Our target was an IclR-ED domain-containing protein from Bacillales, possibly a single domain of the full protein. The site was mostly helical surface, with some neighbouring strand and loop, and an 80-residue minibinder lay against it with two helices.

The target sequence was: MNYKILHLFHTHGTPLHIDLILSETDVPRSSLYRQVKKLIEAGLIETVGKGMYAPGWLADEISRVKRDSLDPLIKASLPIMQEINKDSGESVNLTVVNGTKVRVLAHFESMHNLKFSFVEGQILDIFKGASSKVLLANLEEKHRQFLIEYNLTPEEGKALNQEIEHIRKAGYSITNSEVDDNAIGISVPILSGGKYILGGLSIAGPAFRIKEDNINTYIEKLKEGAIDIALHLE

The starting binder was: HHYNRESFSPETREELDELEEEIEHAESQHRFYSRVAAKRLERATSASELARVERIASLADDFLEEKEELEARMERVLSS

Folding the sequences together gives this model.
Amino acid sequence: MNYKILHLFHTHGTPLHIDLILSETDVPRSSLYRQVKKLIEAGLIETVGKGMYAPGWLADEISRVKRDSLDPLIKASLPIMQEINKDSGESVNLTVVNGTKVRVLAHFESMHNLKFSFVEGQILDIFKGASSKVLLANLEEKHRQFLIEYNLTPEEGKALNQEIEHIRKAGYSITNSEVDDNAIGISVPILSGGKYILGGLSIAGPAFRIKEDNINTYIEKLKEGAIDIALHLE
Amino acid sequence: HHYNRESFSPETREELDELEEEIEHAESQHRFYSRVAAKRLERATSASELARVERIASLADDFLEEKEELEARMERVLSS
């Protein structure tokens, strides 16, 4: 039940009034006060007024630790992303899972005038595009199924799970026109120890430049780059 | 991987299906990292490059070991 209280900060912001928490959680008032007390004692929430709660010091510290844990990935990735950007001439992205979404951590823009641009910190749909699908395919299975079941119909989930199986076997995802019309996305996972998803490494560009005769070259560049990133971190 | 699936309970069939998927994945990863290691070894000229090849080959070996462990687990399930 503590998880539902913390989730309300995501859906309703801060501060939360105790009456809102009561209405959203369907628990007896006495049970809720006990849970709130435990969260305050842990430092996950704090009182900011009568019946008013905000995230506490431990929530801030966990967020800082999370952000600091991504710095090595970004630093390891930047030179490799730059090389791939120079070699392909196309946009290159580094992405990570961020809750129920995907976040762009770093971006190198295409050298061409006609291109697909991304912004650092941009949020992407986890169910669309090569970058998102390769991350989804390499999440821990219980986490992946939770995201699918919470957000998709059973029919949509079955279809996506079949696509995920192909992505896991191939070691890459390629999509055409899922995010933008006439855009090709190619993405591979960055895997710690060959197993644990750290992020996604992607090329994006227009379909008239990313064709059958260079797609396999781009897949190989991405796969080799992802290995080098992962080895740098180990 | 040659067995009569219908002779097992639904719970056991689910376990066998999961093991088959894990075995296939481990085999695929073993082959992928083996190929990359071999390709890079052909080009390697420095001690640093050779060290990276050795690390990639170690990943390939880890996946082979995992595959063998999963196959042993599957055999135990099939014989129980």

Every structure and every effect on binding here came from a prediction model, with nothing measured at the bench. Each trial made swaps in the running best, initially the starting binder. As we go, residues numbered up to 80 are the binder's, and higher numbers are the target's.

In the first trial, the binder was changed by K39H+R40H. Lys39 only grazed the target's Glu220, while Arg40 formed salt bridges with Glu224 and Asp228 and hydrogen-bonded to the Glu224 backbone. What followed was a large impairment of predicted binding. The variant could not be placed reliably on the target. Histidine is shorter and mostly uncharged, so it probably served this acidic patch poorly.

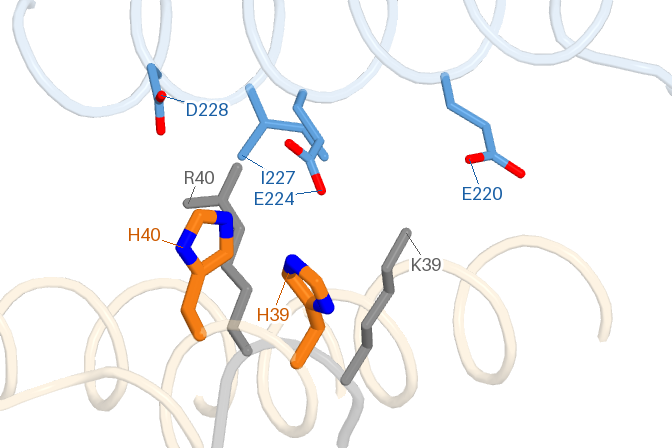
R40H and K39H are shown with old side chains in gray, new ones in orange, and target Glu220, Glu224, Ile227 and Asp228 in blue. Throughout, dashed lines are the polar contacts of just the one model drawn; some don't hold up in repeat predictions, and the text doesn't count them.

Next came E24W+K39E. Glu24 had a salt bridge with the target's Lys169, and Lys39 lay at the edge of Glu220. As far as predicted binding went, the pair was detrimental. Trp24 rested on Lys169 without pairing charges, Glu39 sat near the similarly charged Glu224, and Arg40 lost its bridge to Glu224. Arg35 gained one to Glu220, though close to the positive Lys223. Poorer charge matching was the likely cost.

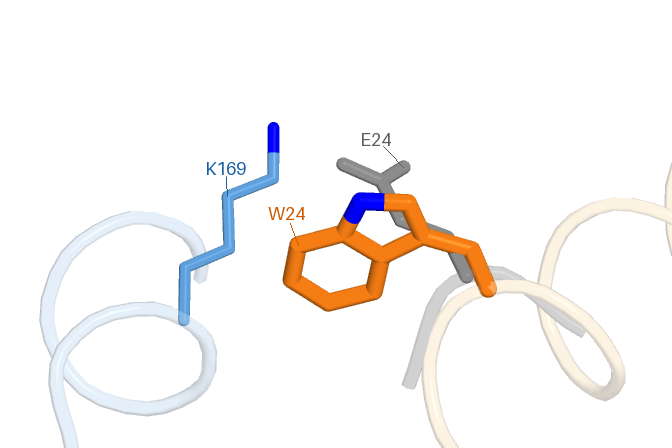
E24W is shown with target Lys169.

The third trial evaluated R40Q+F63W+E66D. Arg40 held Glu224 and Asp228, Phe63 lay against Gly194 and Lys195, and Glu66 paired with Lys195. The result was modelled as a far looser binder than the running best. No dependable arrangement emerged. Losing the charge at position 40 was a plausible cause, although the three swaps could not be separated.

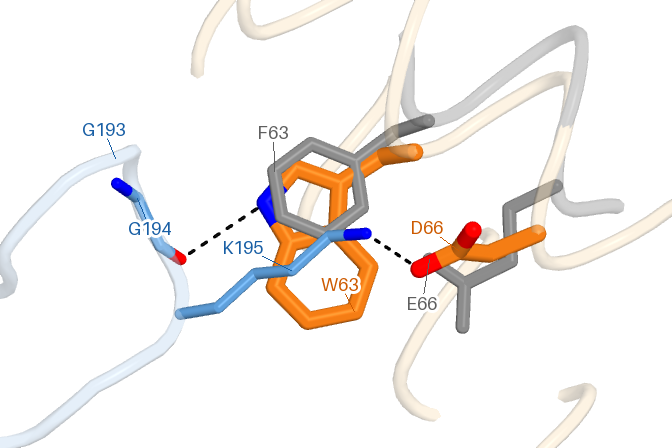
F63W and E66D are shown with target Gly193, Gly194 and Lys195.

Then came E21K+R55Y. Glu21 brushed the target's Glu165, while Arg55 lay on Leu231, hydrogen-bonded to its backbone and paired with Glu234. With these swaps, the binder appeared in the prediction to bind less tightly. Lys21 settled against Glu165, and Ser28 gained a bond to the Lys169 backbone. Tyr55 touched Leu231 and Glu234 but lacked arginine's polar links, which may have outweighed those gains.

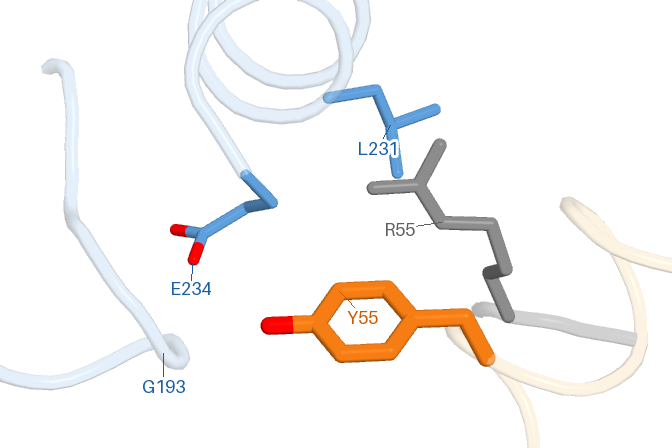
R55Y is shown with target Gly193, Leu231 and Glu234.

E21Q+I56W changed Glu21, on the fringe of Glu165, and Ile56, which nestled against the target's Ile227 and Leu231. Benchmarked against the running best, the variant ranked far lower for computed binding. Its position on the target was uncertain. Tryptophan may have been too bulky for the space that isoleucine filled.

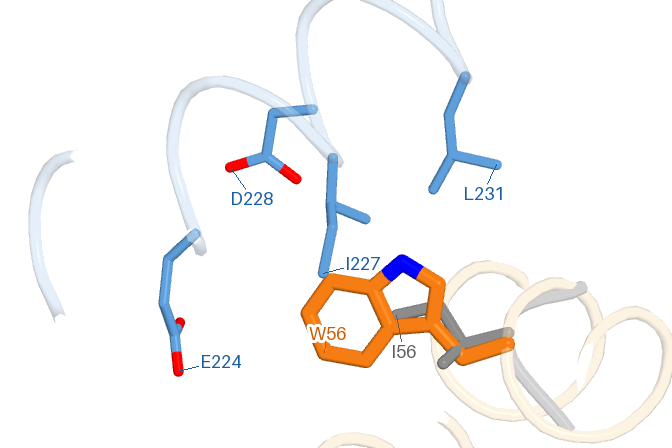
I56W is laid onto the earlier design's pose, with target Glu224, Ile227, Asp228 and Leu231.

In the sixth trial, the binder was changed by R40T+R43L. Both arginines formed salt bridges with Glu224, and Arg40 also reached Asp228. A severe drop in predicted binding followed. The model found no convincing placement, presumably because neither threonine nor leucine could offer those acids a positive charge.

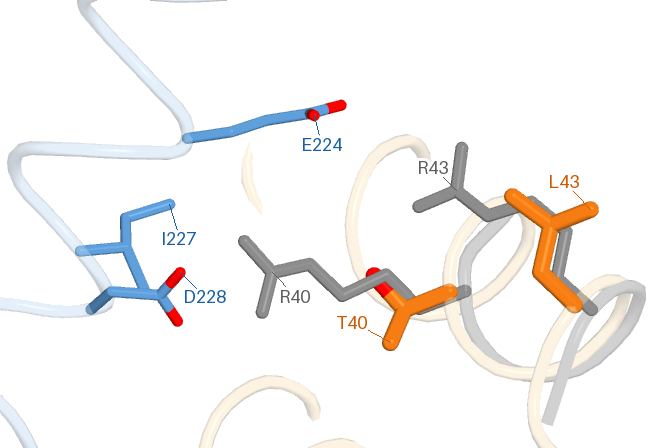
R40T and R43L are shown with target Glu224, Ile227 and Asp228.

Y33L+R40A replaced Tyr33, which covered the target's Gly194 and Ile227, along with Arg40, the partner of Glu224 and Asp228. For modelled binding, this was strongly detrimental. The complex was left poorly defined. An aromatic ring and a charge had gone together, and either loss could have been responsible.

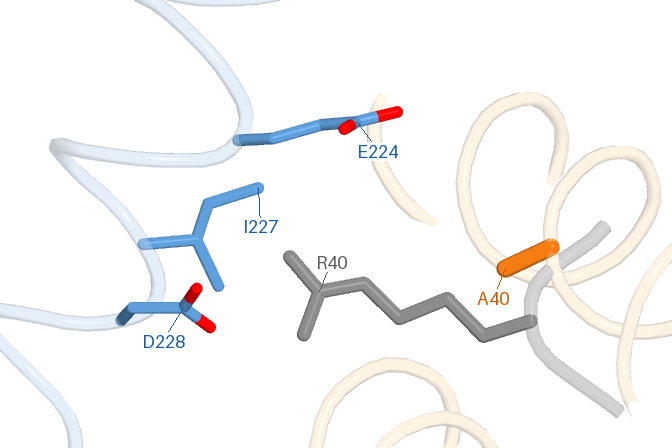
R40A is shown with target Glu224, Ile227 and Asp228.

It was R52Y+F63R that was evaluated next. Arg52 had a salt bridge with Asp228, and Phe63 rested on Gly194 and Lys195. The variant was predicted to bind about as tightly as the running best, which stayed in place. Tyr52 hydrogen-bonded to Asp228 and lay against it and Leu231, whereas Arg63 hardly met the target. Binder residues 21, 22 and 25 gained contacts around Glu165 and Arg168, but Arg40 lost its backbone bond and Ile56 left Leu231. Gains and losses may have cancelled.

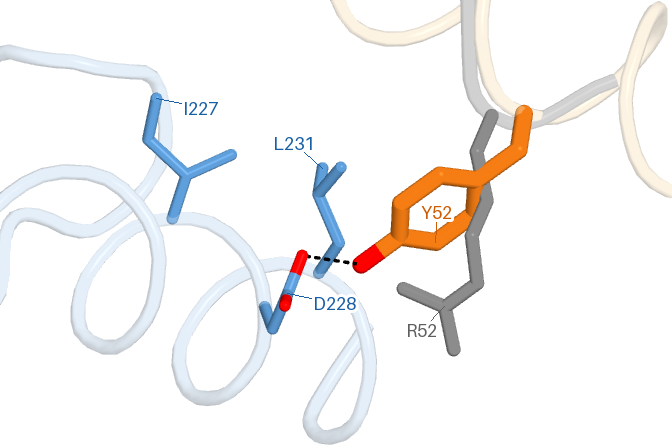
R52Y is shown with target Ile227, Asp228 and Leu231.

R35K+L59S altered Arg35, which skimmed Glu220, and Leu59, which sat on the target's Gly193. With this pair, the modelled binder appeared to hold far less tightly. No trustworthy structure resulted. Glycine leaves backbone exposed for a larger nonpolar side chain to cover, and serine was perhaps too small and polar for the job.

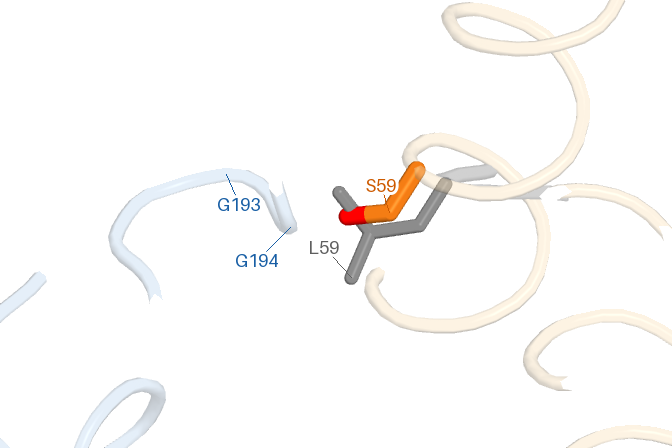
L59S is shown with target Gly193 and Gly194.

The tenth trial was H25E+R55L. His25 scarcely reached the target's Arg168, while Arg55 engaged Leu231 and Glu234. Against the running best, the variant ranked lower for predicted binding. Its contacts could not be read with confidence, but leucine cannot form a salt bridge with Glu234, which may have contributed.

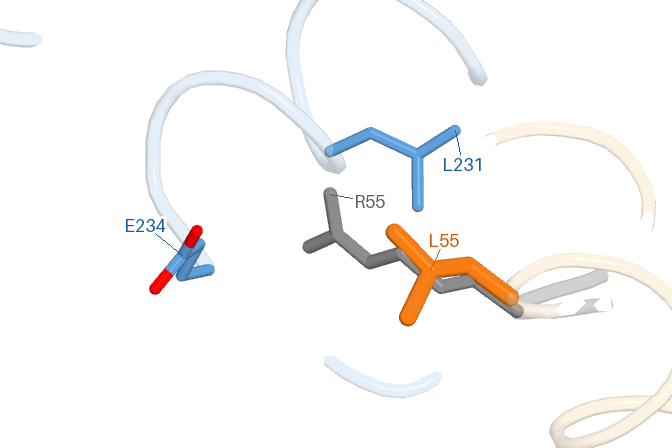
R55L is shown with target Leu231 and Glu234.

The binder was then changed by S28N+F32L. Ser28 only just met Lys169, and Phe32 pressed against Lys223 and Ile227. What followed was an enhancement of predicted binding, and this became the running best. Asn28 hydrogen-bonded to the Lys169 backbone, while Leu32 kept the ring's partners. Gln29 bonded to the Gly194 backbone and Arg35 paired with Glu220, near Lys223, although Arg40 and Arg55 lost their backbone bonds. Asparagine's longer reach may have helped, but neither swap was tried alone.

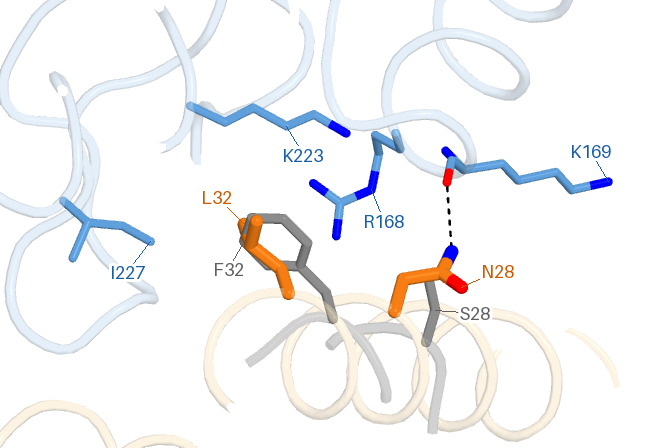
F32L and S28N are shown with target Arg168, Lys169, Lys223 and Ile227.

On that design came E21V+R40K. Glu21 now paired with Arg168 but also lay near the negative Glu141, and Arg40 bridged Glu224 and Asp228. As far as computed binding went, the swaps were greatly beneficial, and both were carried forward. Val21 tucked against Glu165, Arg168 and Lys169, while Lys40 kept the bridge to Asp228. Glu22 and His25 engaged Arg168, though Gln29 lost its bond and Phe63 left Lys195. Valine probably relieved repulsion and suited the carbon stems of those charged side chains, while lysine preserved the charge at 40.

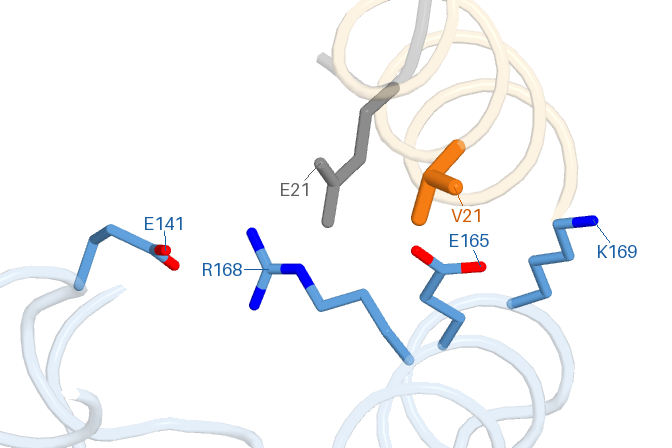
E21V is shown with target Glu141, Glu165, Arg168 and Lys169.

The next trial evaluated Y33W+V36A, where both old residues leaned on the target's Ile227. The result was expected to be a far looser binder than the running best. Trp33 spread over Gly194, Ile227 and Leu231, but Ala36 hardly reached Ile227, and Ile56 lost touch with it. A bigger ring apparently could not replace a close fit around Ile227, and may have disturbed it.

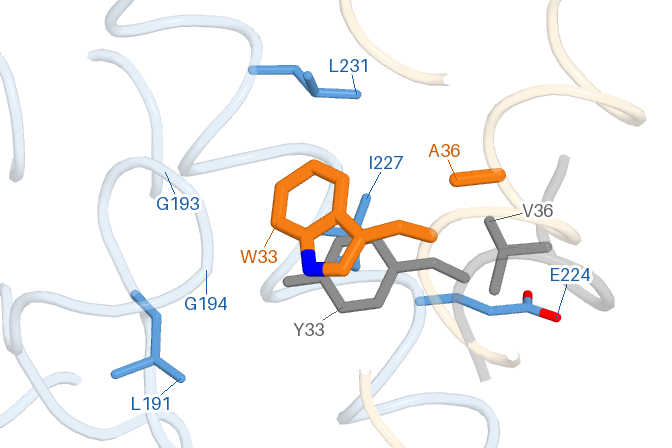
Y33W and V36A are shown with target Leu191, Gly193, Gly194, Glu224, Ile227 and Leu231.

Y33V+L59Q replaced Tyr33, on Ile227, and Leu59, on Gly193. With these swaps, the binder was predicted to bind much less tightly. No reliable binding geometry was found. A smaller residue at 33 and a polar one at 59 plausibly eroded the nonpolar contact surface.

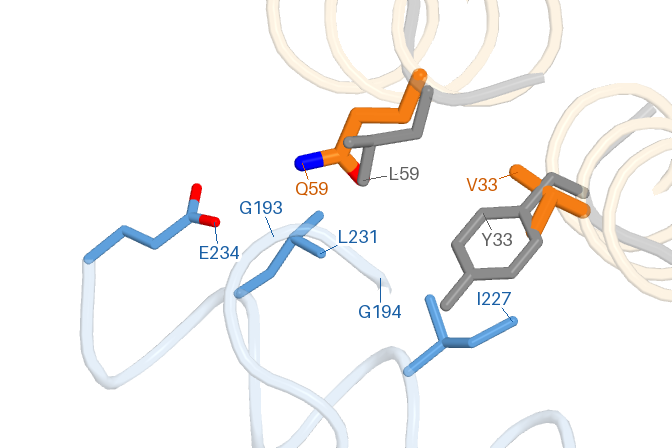
L59Q and Y33V are laid onto the earlier design's pose, with target Gly193, Gly194, Ile227, Leu231 and Glu234.

In E22Q+K39E+R55K, each old residue held a salt bridge: Glu22 with Arg168, Lys39 by now with Glu224, and Arg55 with Glu234. Benchmarked against the running best, the variant ranked far lower for modelled binding. Lys55 kept that bridge and the packing against Leu231. Gln22, however, only grazed Arg168, which paired with Glu18 instead, and Glu39 faced the negative Glu224. The charge changes at 22 and 39 seemed the likelier causes.

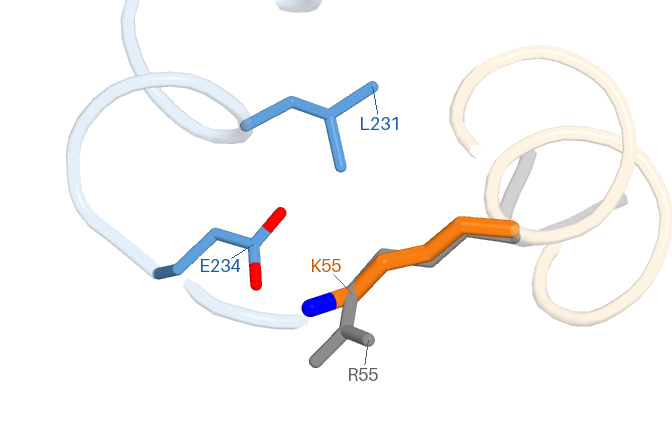
R55K is shown with target Leu231 and Glu234.

The binder was next changed by V21A+R52N+F63I. Val21 lay against Glu165, Arg168 and Lys169, Arg52 now rested on Leu231, and Phe63 covered Gly194. A large impairment of computed binding followed. Asn52 still touched Leu231, but neither Ala21 nor Ile63 held a lasting contact, suggesting that the smaller side chains fell short of the target.

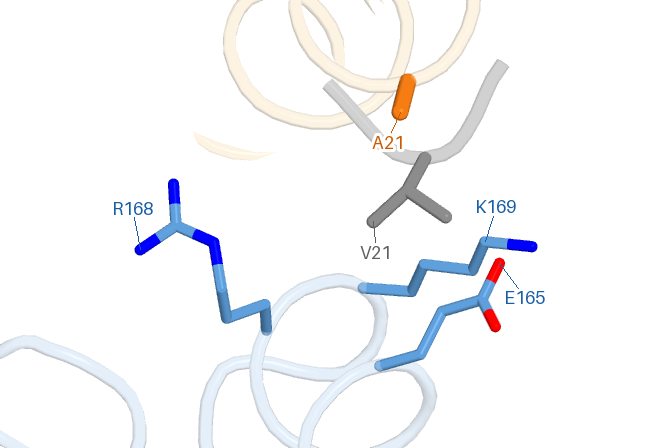
V21A is shown with target Glu165, Arg168 and Lys169.

Then came H25R+K39R+E66D. His25 lay on Arg168 and bonded to its backbone, Lys39 paired with Glu224, and Glu66 with Lys195. For predicted binding, the combination was beneficial, and it became the running best. Arg25 kept histidine's contacts and added a hydrogen bond to Asn138, despite the like charge of Arg168. Arg39 bridged both Glu220 and Glu224, and Asp66 retained Lys195. Gln29 regained its bond and Val36 met Glu224, while Val21 left Arg168. The reach of the arginines probably helped, though no swap was isolated.

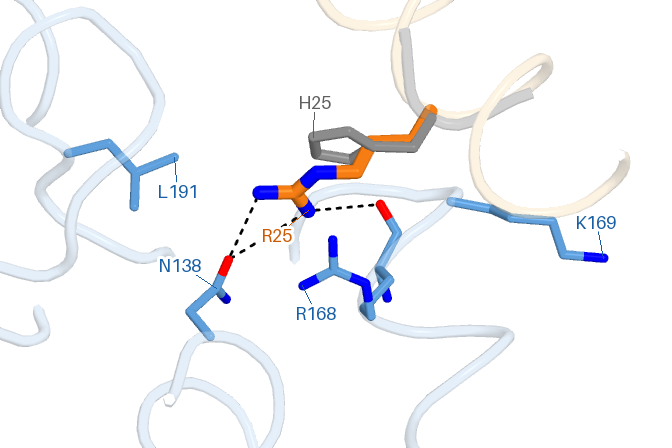
H25R is shown with target Asn138, Arg168, Lys169 and Leu191.

That design was the overall best, carrying E21V+H25R+S28N+F32L+K39R+R40K+E66D. It ranked far above the start for predicted binding, and its interface was modelled with confidence.

Its sequence was: HHYNRESFSPETREELDELEVEIERAENQHRLYSRVAARKLERATSASELARVERIASLADDFLEDKEELEARMERVLSS

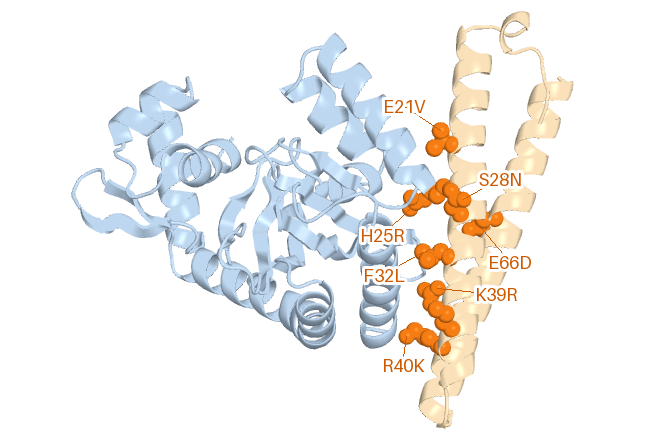
The whole final complex is shown with the target in pale blue, the binder in pale orange, and side chains that differ from the start as orange spheres.

So what did this target want? Because swaps always came in groups, the lessons for single positions were inferences. The predictions favored a closely fitted nonpolar centre: binder Leu32, Tyr33, Val36 and Ile56 around the target's Ile227, with Leu59 and Phe63 over Gly193 and Gly194. Beside it, they favored long positive side chains at 35, 39 and 40, facing Glu220, Glu224 and Asp228. Arginine stayed at 55 against Leu231 and Glu234, while position 52 could give up its charge.

Around the target's Arg168 and Lys169, the predictions favored valine at 21, acids at 22 and 24, and hydrogen-bond donors able to reach the backbone at 25 and 28. Either acid at 66 could pair with Lys195. The changes to avoid were those found in the variants predicted to be weaker: removing the positive charge at 40 or 55, putting an acid at 39, replacing Tyr33, crowding 56 with tryptophan, shrinking 21 or 36 to alanine, and making 59 polar.